Student: This site on an SCP domain-containing protein from Streptomyces mixes aromatic and aliphatic side chains with several arginines. How can a 65-residue minibinder cover the oily patches while also satisfying the charges?

The target sequence is: MTTTAPERQRLTSQTWSGHWHGFGPWVGPPETYAKEGNRRPAHPIQPAPESDCASRYREAASEFATGSVPPLMTGHWLLKRGQATRARTWTDCGDAVGWLKQHYIGNPPFERTDGLPAYAGLDVTLAYALDVLPRGVDVSCVHYTQSRGLFSASVVCCPNLHHPDLACPLPPA

The starting binder is: MRTRKARYRGRLYYAMIDLPDDEDGMGSLQLLPIDPDDYGDPIILHESRRELKRYIEEEDIEFID

A model of the two together, with the target as the first chain:
């Protein structure tokens, strides 16, 4: 997983300052990850409380907020406010990258029987995260494990450059 | 469900794409390898519609569904 988007360095990532939250890890079927509807938040404009769709809206919003499936847009993890924790909130980028390393190692990628690498590997993944997280770019590690489950772990920048109006779910101490 | 299939560098992927109406609006492109015997790195991009469309064209990502 080291394929997150190149940075727009001449806009705001050069001046970004903030902290990081870790989300996941998630391990599950790739078919679940491929279902976009389960990975999108509820529409930002709520229906009127008495409308026919108000109950469905609240159920969808609750399912997204409590669901463990990674969001389609990595910064939307910040909407899952109850999933932020003190243990996964950092003001030191190295601590955030250490958390990624721990879960990568605990959920290692599938190894090909022919000996050729299937993925760029741990060192490339961590080097990318160390480079982009201080500039406000989110990182999402995604790979198949040996059991063919899909692993995902994410570090999300707060404030978020892609979603600047999303509130911090758990301010650092 | 909007998930599509794509071919990229000879491999098959689930293609999860979200393109906003506005050219400068933020979107998403995610390619997740399908073939368990020929995995490649996933691609996960969060960029403007303009940049995502340029990336799809420049990288020659072929949607096949």
């Amino acid at each position: 997983m080291t394929t997150t988007a190149p940075e727009r360095q001449r806009l705001t990532s050069q001046t970004w300052s903030g902290h990081w939250h870790g989300f996941g890890p998630w391990v599950g079927p790739p078919e679940t990850y491929a279902k976009e509807g389960n990975r999108r938040p509820a529409h930002p404009i709520q229906p009127a409380p008495e409308s026919d769709c108000a109950s469905r809206y609240r159920e969808a919003a609750s399912e997204f907020a409590t669901g463990s499936v990674p969001p389609l847009m990595t910064g939307h993890w910040l909407l899952k406010r109850g999933q932020a924790t003190r243990a996964r909130t950092w003001t030191d980028c190295g601590d955030a990258v250490g958390w990624l390393k721990q879960h990568y190692i605990g959920n290692p990628p599938f190894e090909r029987t022919d000996g050729l690498p299937a993925y760029a590997g741990l060192d490339v993944t961590l080097a990318y995260a160390l480079d982009v997280l201080p500039r406000g770019v989110d990182v999402s590690c995604v790979h198949y494990t040996q059991s063919r489950g899909l692993f995902s772990a994410s570090v999300v920048c707060c404030p978020n450059l892609h979603h600047p109006d999303l509130a911090c779910p758990l301010p650092p101490a | 469900m909007r998930t599509r299939k794509a071919r990229y560098r000879g491999r098959l992927y689930y293609a999860m794409i979200d393109l906003p109406d506005d050219e400068d609006g933020m979107g998403s492109l995610q390619l997740l390898p399908i073939d368990p015997d020929d995995y490649g790195d996933p691609i996960i991009l969060h960029e403007s519609r303009r940049e995502l469309k340029r990336y799809i064209e420049e990288e020659d990502i072929e949607f096949i569904d």

Tutor: We can work through that by comparing each trial with the parent sequence, the best design up to that point. All structures, and all verdicts on whether a swap strengthens, weakens or maintains binding, are computed rather than measured. Swaps are always in the binder.

Student: Trial 1 makes M16N in strand 2 and E47R in strand 4. What happens?

Tutor: Predicted binding is far weaker. Binder M16 lies against target Y33, A34 and E36, and binder E47 touches target A5. The variant has no reliable placement, so its contacts are unknown. Short, polar asparagine may cover that patch poorly, but either swap could be responsible.

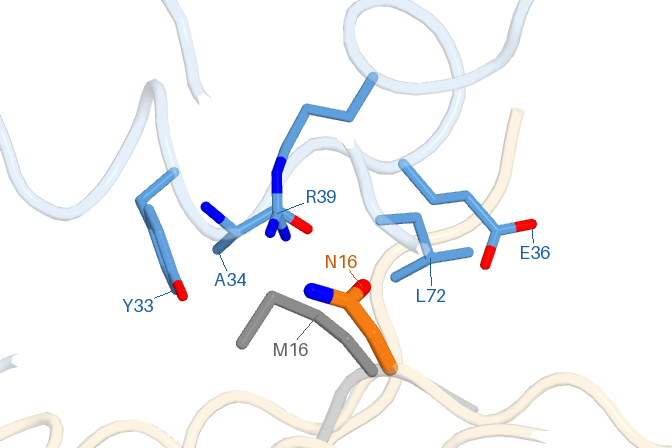
M16N beside target Y33, A34 and E36, with the old side chain gray, the new one orange and target residues blue. Dashes in these pictures mark polar contacts in a single prediction; only those that persist from model to model count as bonds in the text.

Student: What about M16L alone, in trial 2?

Tutor: It is predicted to destabilize the complex, and no dependable pose emerges. Leucine is still hydrophobic, so the patch around target Y33 and A34 probably suits methionine's flexible, unbranched shape.

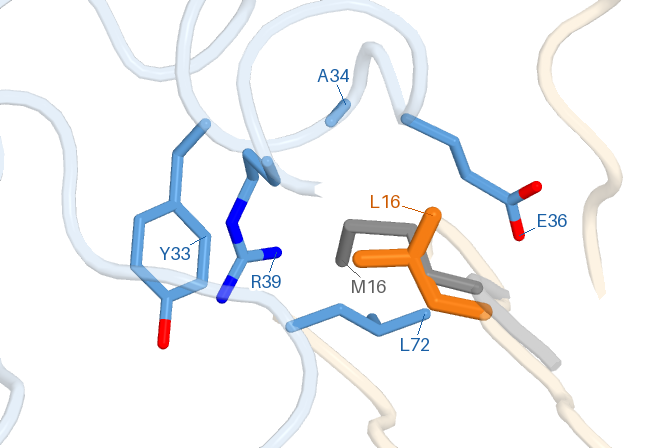
M16L near target Y33, A34, E36 and L72.

Student: Trial 3 combines T3H, L32G, P36Q and H46M.

Tutor: Together they are predicted to destabilize the complex severely. In the parent sequence, T3 hydrogen-bonds to the backbone of target A34, L32 meets target P30, Y144 and L150, P36 rests on target R148, and H46 hydrogen-bonds to target T74. The variant cannot be placed with confidence, and no single swap can be blamed.

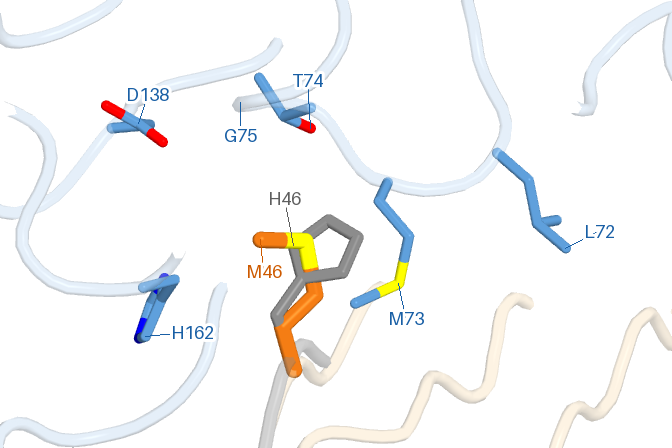
H46M near target L72, M73 and T74, with the variant laid onto the earlier pose.

Student: And trial 4, with I17L in strand 2 and Q30E in strand 3?

Tutor: Predicted binding is much stronger, and this becomes the parent sequence. Binder Q30 hydrogen-bonds to target Y33, R39 and the L72 backbone. Glutamate keeps the bond to Y33, packs against it, and forms a salt bridge with R39. The backbone hydrogen bond from binder position 17 moves from target E36 to R40. Pairing a carboxylate with arginine is a plausible source of the gain, though the swaps are not separated.

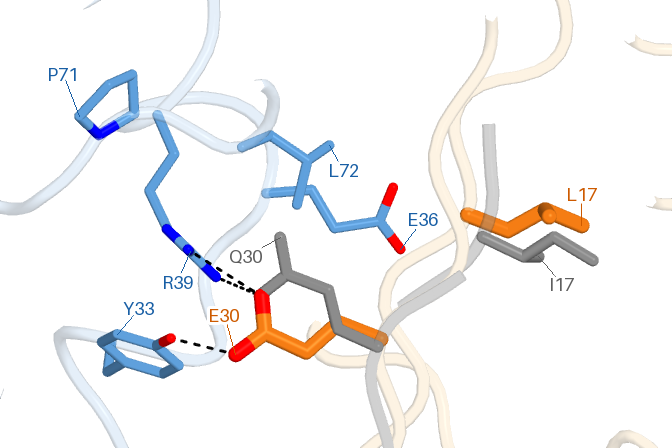
Q30E and I17L with target Y33, E36, R39 and L72.

Student: Trial 5 puts L32S in strand 3.

Tutor: That is predicted to destabilize the complex greatly. In this parent sequence, L32 nestles among target Y33, Y144 and L150, while the serine variant finds no convincing pose. A small hydroxyl side chain presumably cannot fill that hydrophobic space.

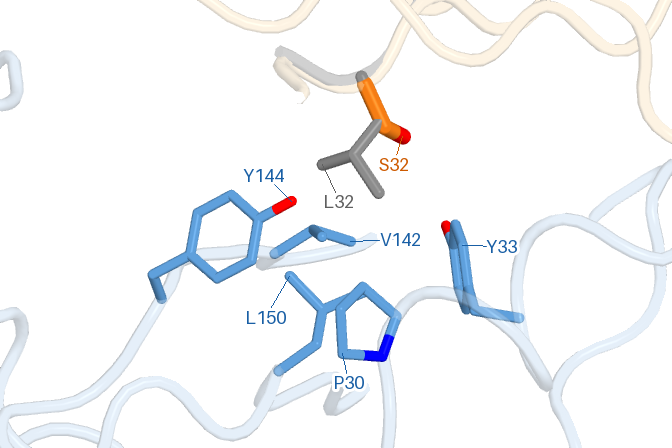
L32S near target Y33, Y144 and L150, with the variant laid onto the earlier pose.

Student: How does trial 6 fare, with Y14M, A15L, G27K and Y39Q?

Tutor: Predicted binding is far weaker, and the binder sits differently. Binder Y14 touches target A34, and binder Y39 touches target R112 and A118. Afterwards, the new methionine only grazes target Y128, and the glutamine hydrogen-bonds to the backbones of target G136 and D138. Binder positions 15 and 27 lose their faint contacts. New hydrogen bonds in a different pose need not mean a better complex.

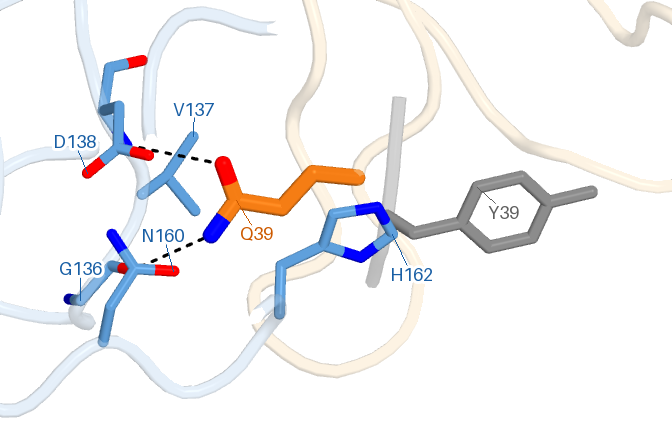
Y39Q near target G136, V137, D138 and H162, with the old binder laid onto the new pose.

Student: Trial 7 shortens an acid in strand 4, with E47D.

Tutor: Predicted binding is about the same, so the parent sequence stays. Neither acid holds a steady contact with the target here, which probably explains why length matters little.

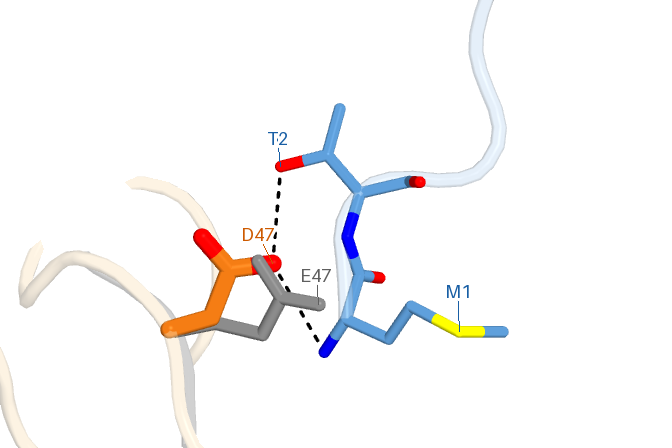
E47D with target M1 and T2.

Student: What does the loop swap D41A do in trial 8?

Tutor: It leaves predicted binding essentially unchanged and is not kept. Alanine still leans on target Y119 but lacks aspartate's hydrogen bond to the backbone of target A120, suggesting that this bond is dispensable.

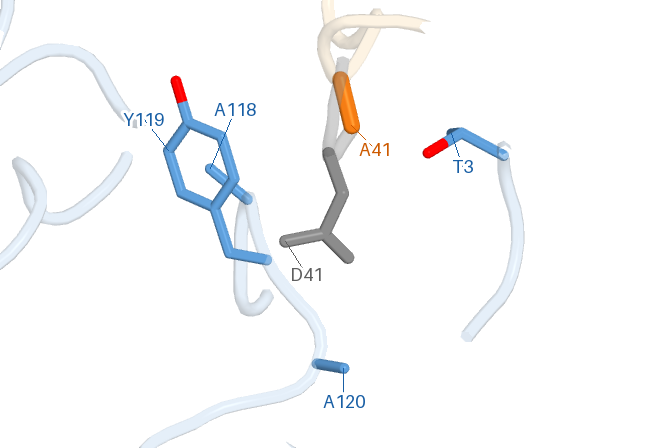
D41A beside target A118, Y119 and A120.

Student: Trial 9 changes the same loop with P36N and D38S.

Tutor: The pair is predicted to be roughly neutral, and neither is carried forward. Proline's packing against target Y144 and R148 gives way to a hydrogen bond from asparagine's backbone to R148. Binder D38's salt bridge with target R112 disappears, as serine only brushes it. This loop seems to tolerate some exchange of contacts.

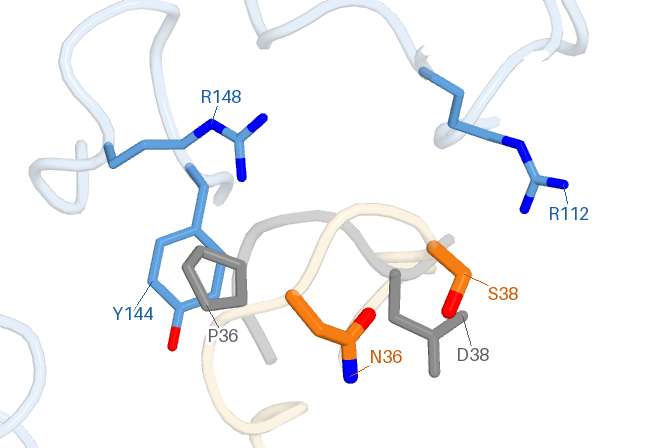
P36N and D38S with target R112, Y144 and R148.

Student: And D18S, in strand 2, for trial 10?

Tutor: Predicted binding is much weaker. Binder D18 forms a salt bridge with target R40 and touches target L72, whereas serine offers only a hydrogen bond to R40. Contacts elsewhere with target M73 and T74 also vanish. The charge pair at R40 appears to matter much more than the one at R112.

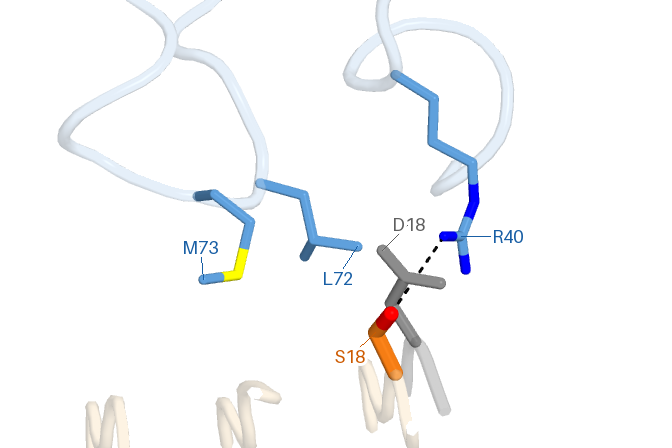
D18S beside target R40, L72 and M73.

Student: Trial 11 makes M26I in strand 3.

Tutor: This swap is predicted to stabilize the complex and joins the parent sequence. Both side chains lie against target M73 and H162, so the contacts do not explain the gain. Isoleucine's preference for strands may contribute.

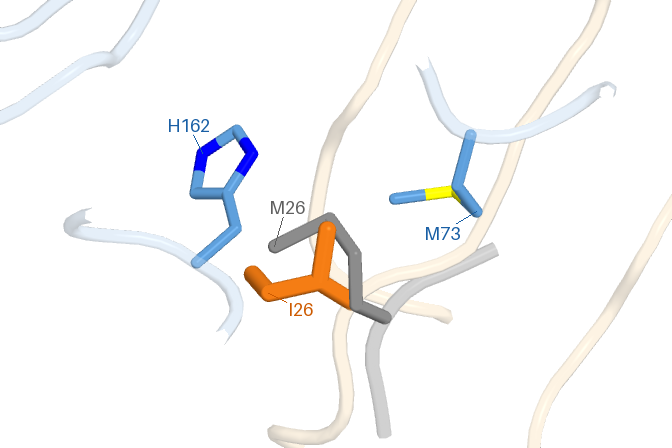
M26I with target M73 and H162.

Student: What comes of I44S and E47D, both in strand 4, in trial 12?

Tutor: They are predicted to destabilize the complex sharply, leaving no trustworthy pose. Binder I44 sits against target V142, while binder E47 has no lasting partner. Since E47D alone is about neutral in an earlier parent sequence, losing the hydrophobic isoleucine is the likelier cause.

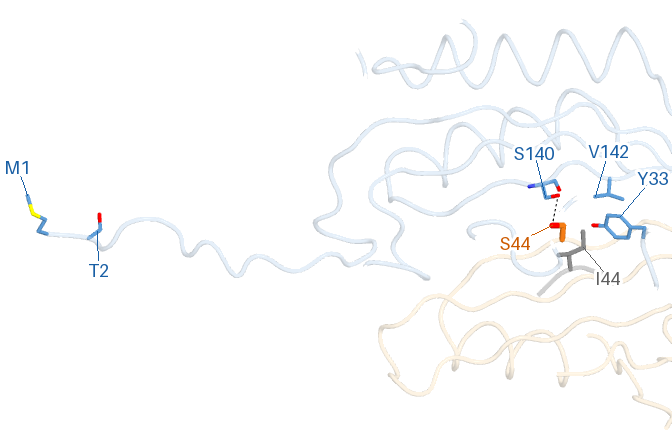
I44S near target Y33, S140 and V142.

Student: Trial 13 brings E30W and E47L, plus E58P and E59A in the helix.

Tutor: Predicted binding is far weaker, and the pose shifts. Tryptophan rests on target Y33 and L72, but glutamate's hydrogen bond to Y33 and salt bridge with target R39 are gone. Binder M16 loses its hold on target Y33, A34 and E36, although binder L47 reaches target V137. The helix positions have no steady target contact before or after, yet proline could disturb the fold, so the cause remains open.

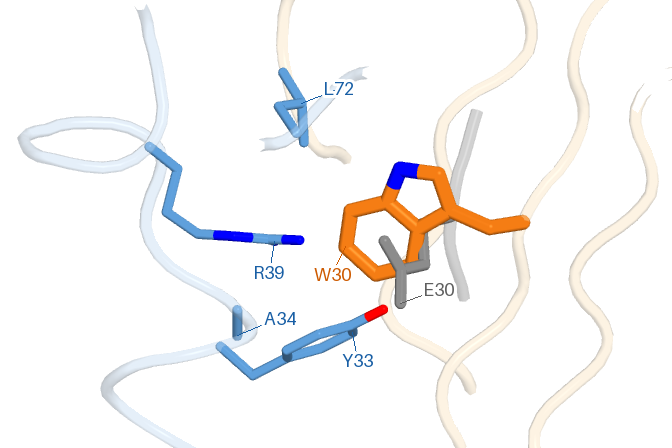
E30W among target Y33, A34, R39 and L72.

Student: How about L17I, S28A, I34V and D37E in trial 14?

Tutor: Predicted binding is stronger, and all four enter the parent sequence. The restored I17 hydrogen-bonds through its backbone to target E36 as well as R40. In strand 3, A28 trades serine's hydrogen bond to the target L72 backbone for packing against L72 and M73. In the loop, V34 skims target Y144 just as isoleucine does, while the longer E37 keeps the salt bridge with target R148 and adds hydrogen bonds with target R112 and T113. Binder R4 also gains a salt bridge with target E36, and binder G40 a backbone bond with target A118. The credit belongs to the set.

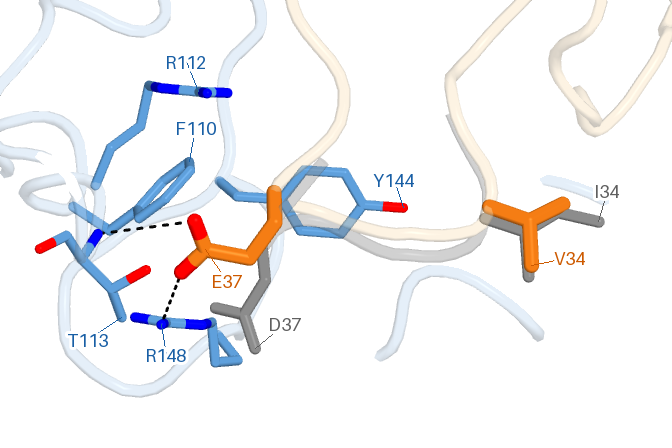
D37E and I34V with target R112, T113, Y144 and R148.

Student: Trial 15 replaces a loop acid with its amide, D41N.

Tutor: Predicted binding hardly moves, and the parent sequence keeps D41. Asparagine makes the same contacts with target Y119 and the A120 backbone, so the charge looks unnecessary, in agreement with D41A.

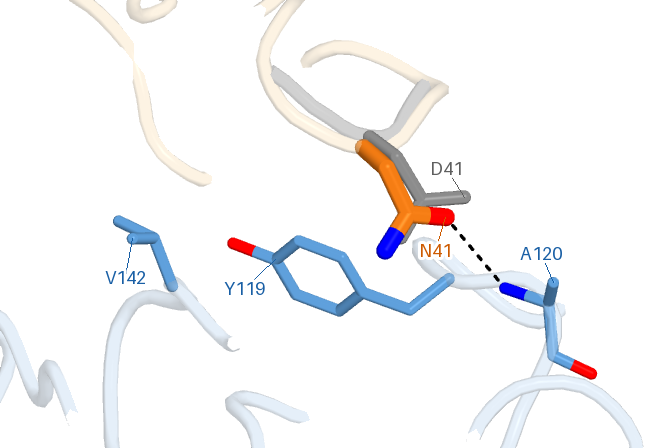
D41N beside target Y119, A120 and V142.

Student: Trial 16 combines Y14K, M16H, I26S and P36W.

Tutor: These are predicted to destabilize the complex heavily. All four original side chains supply packing: Y14 on target A34, M16 on target Y33, A34, E36 and L72, I26 on target H162, and P36 on target F110, Y144 and R148. The variant has no reliable pose, and the separate effects cannot be untangled.

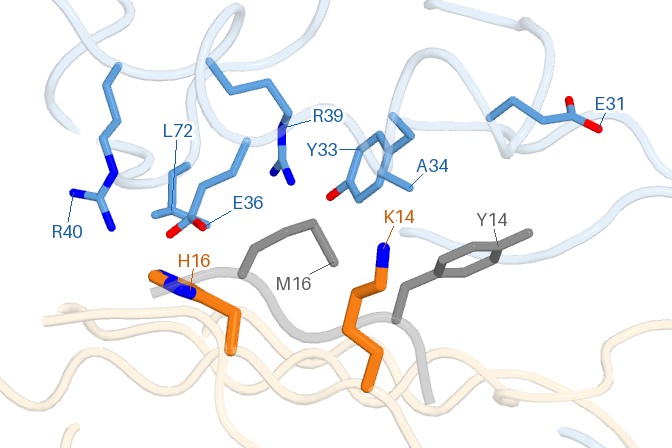
M16H and Y14K near target E31, Y33, A34 and E36.

Student: What if M16H comes with D41F, as in trial 17?

Tutor: Predicted binding is much weaker. Histidine still touches target A34, E36 and L72 and hydrogen-bonds to the A34 backbone, but loses target Y33. Phenylalanine lies against target Y119 and A120 without aspartate's hydrogen bond. Backbone bonds from binder I17 to target E36 and from binder G40 to target A118 also go. Earlier trials point toward M16H, though a bulky ring at position 41 is not tested alone.

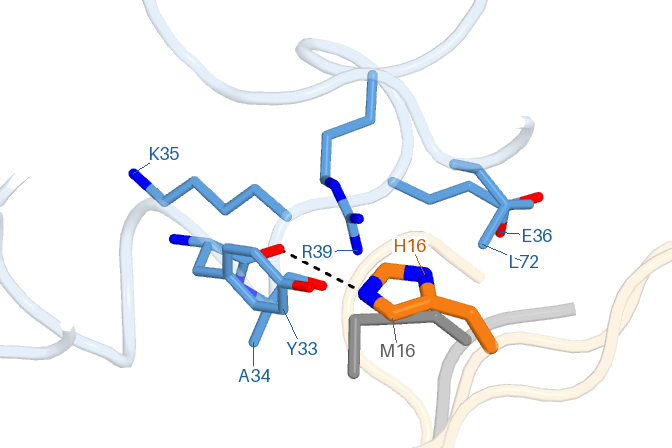
M16H with target Y33, A34, E36 and L72.

Student: Trial 18 makes A28I and L32K in strand 3.

Tutor: The pair is predicted to destabilize the complex strongly, with no clear placement for the binder. Lysine would bring a charge to where leucine meets target Y33, Y144 and L150, and isoleucine might crowd alanine's spot against target L72 and M73. Either could account for the result.

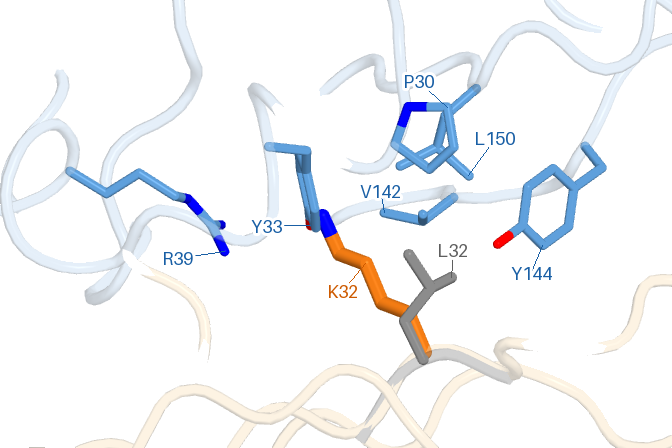
L32K near target Y33, Y144 and L150, with the variant laid onto the earlier pose.

Student: And I26W with D38Y, in trial 19?

Tutor: Predicted binding stays about level, so neither is adopted. Tryptophan touches target M73 and H162, where I26 in this parent sequence touches only H162. Tyrosine packs against target R112 and bonds to it through its backbone, while D38 now hardly reaches it. Binder P36 and I44 lose contact with target R148 and V142, respectively, which may offset those additions.

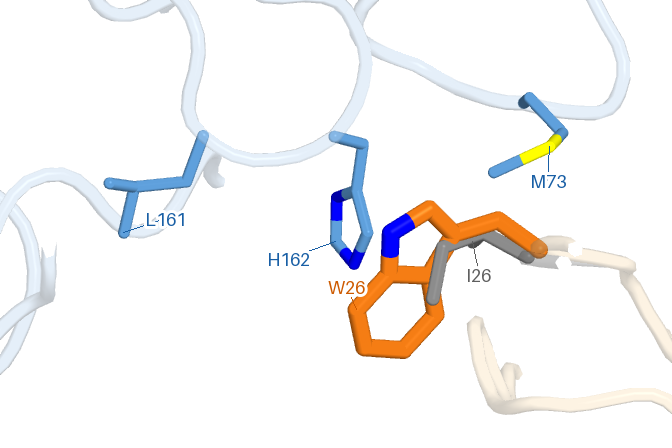
I26W beside target M73, L161 and H162.

Student: Which design comes out best overall?

Tutor: The one from trial 14, with a confidently modelled interface and far stronger predicted binding than the start. It carries M26I, S28A, Q30E, I34V and D37E, with position 17 back to isoleucine.

Its sequence is: MRTRKARYRGRLYYAMIDLPDDEDGIGALELLPVDPEDYGDPIILHESRRELKRYIEEEDIEFID

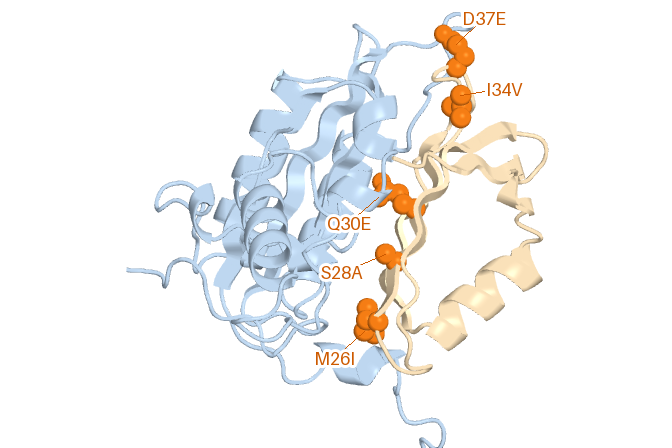
The whole final complex, with the target pale blue, the binder pale orange and side chains that differ from the start as orange spheres.

Student: So what does this target want from a binder?

Tutor: The predictions favor well-fitted hydrophobic side chains along the binder's strands: methionine at 16 against target Y33, A34 and L72, leucine at 32 among target Y33, Y144 and L150, and probably isoleucine at 44 on target V142. At 26, beside target H162, they prefer isoleucine to methionine.

They also favor acids facing particular arginines. The clearest case is binder D18 with target R40. Binder E30 with target R39 and binder E37 with target R148 are supported only by combined swaps, as is the small A28. Binder positions 38, 41 and 47 accept some variation.

The predictions argue against replacing M16, even with leucine, putting polar or charged side chains at 32, putting serine at 44, or removing the charge at 18.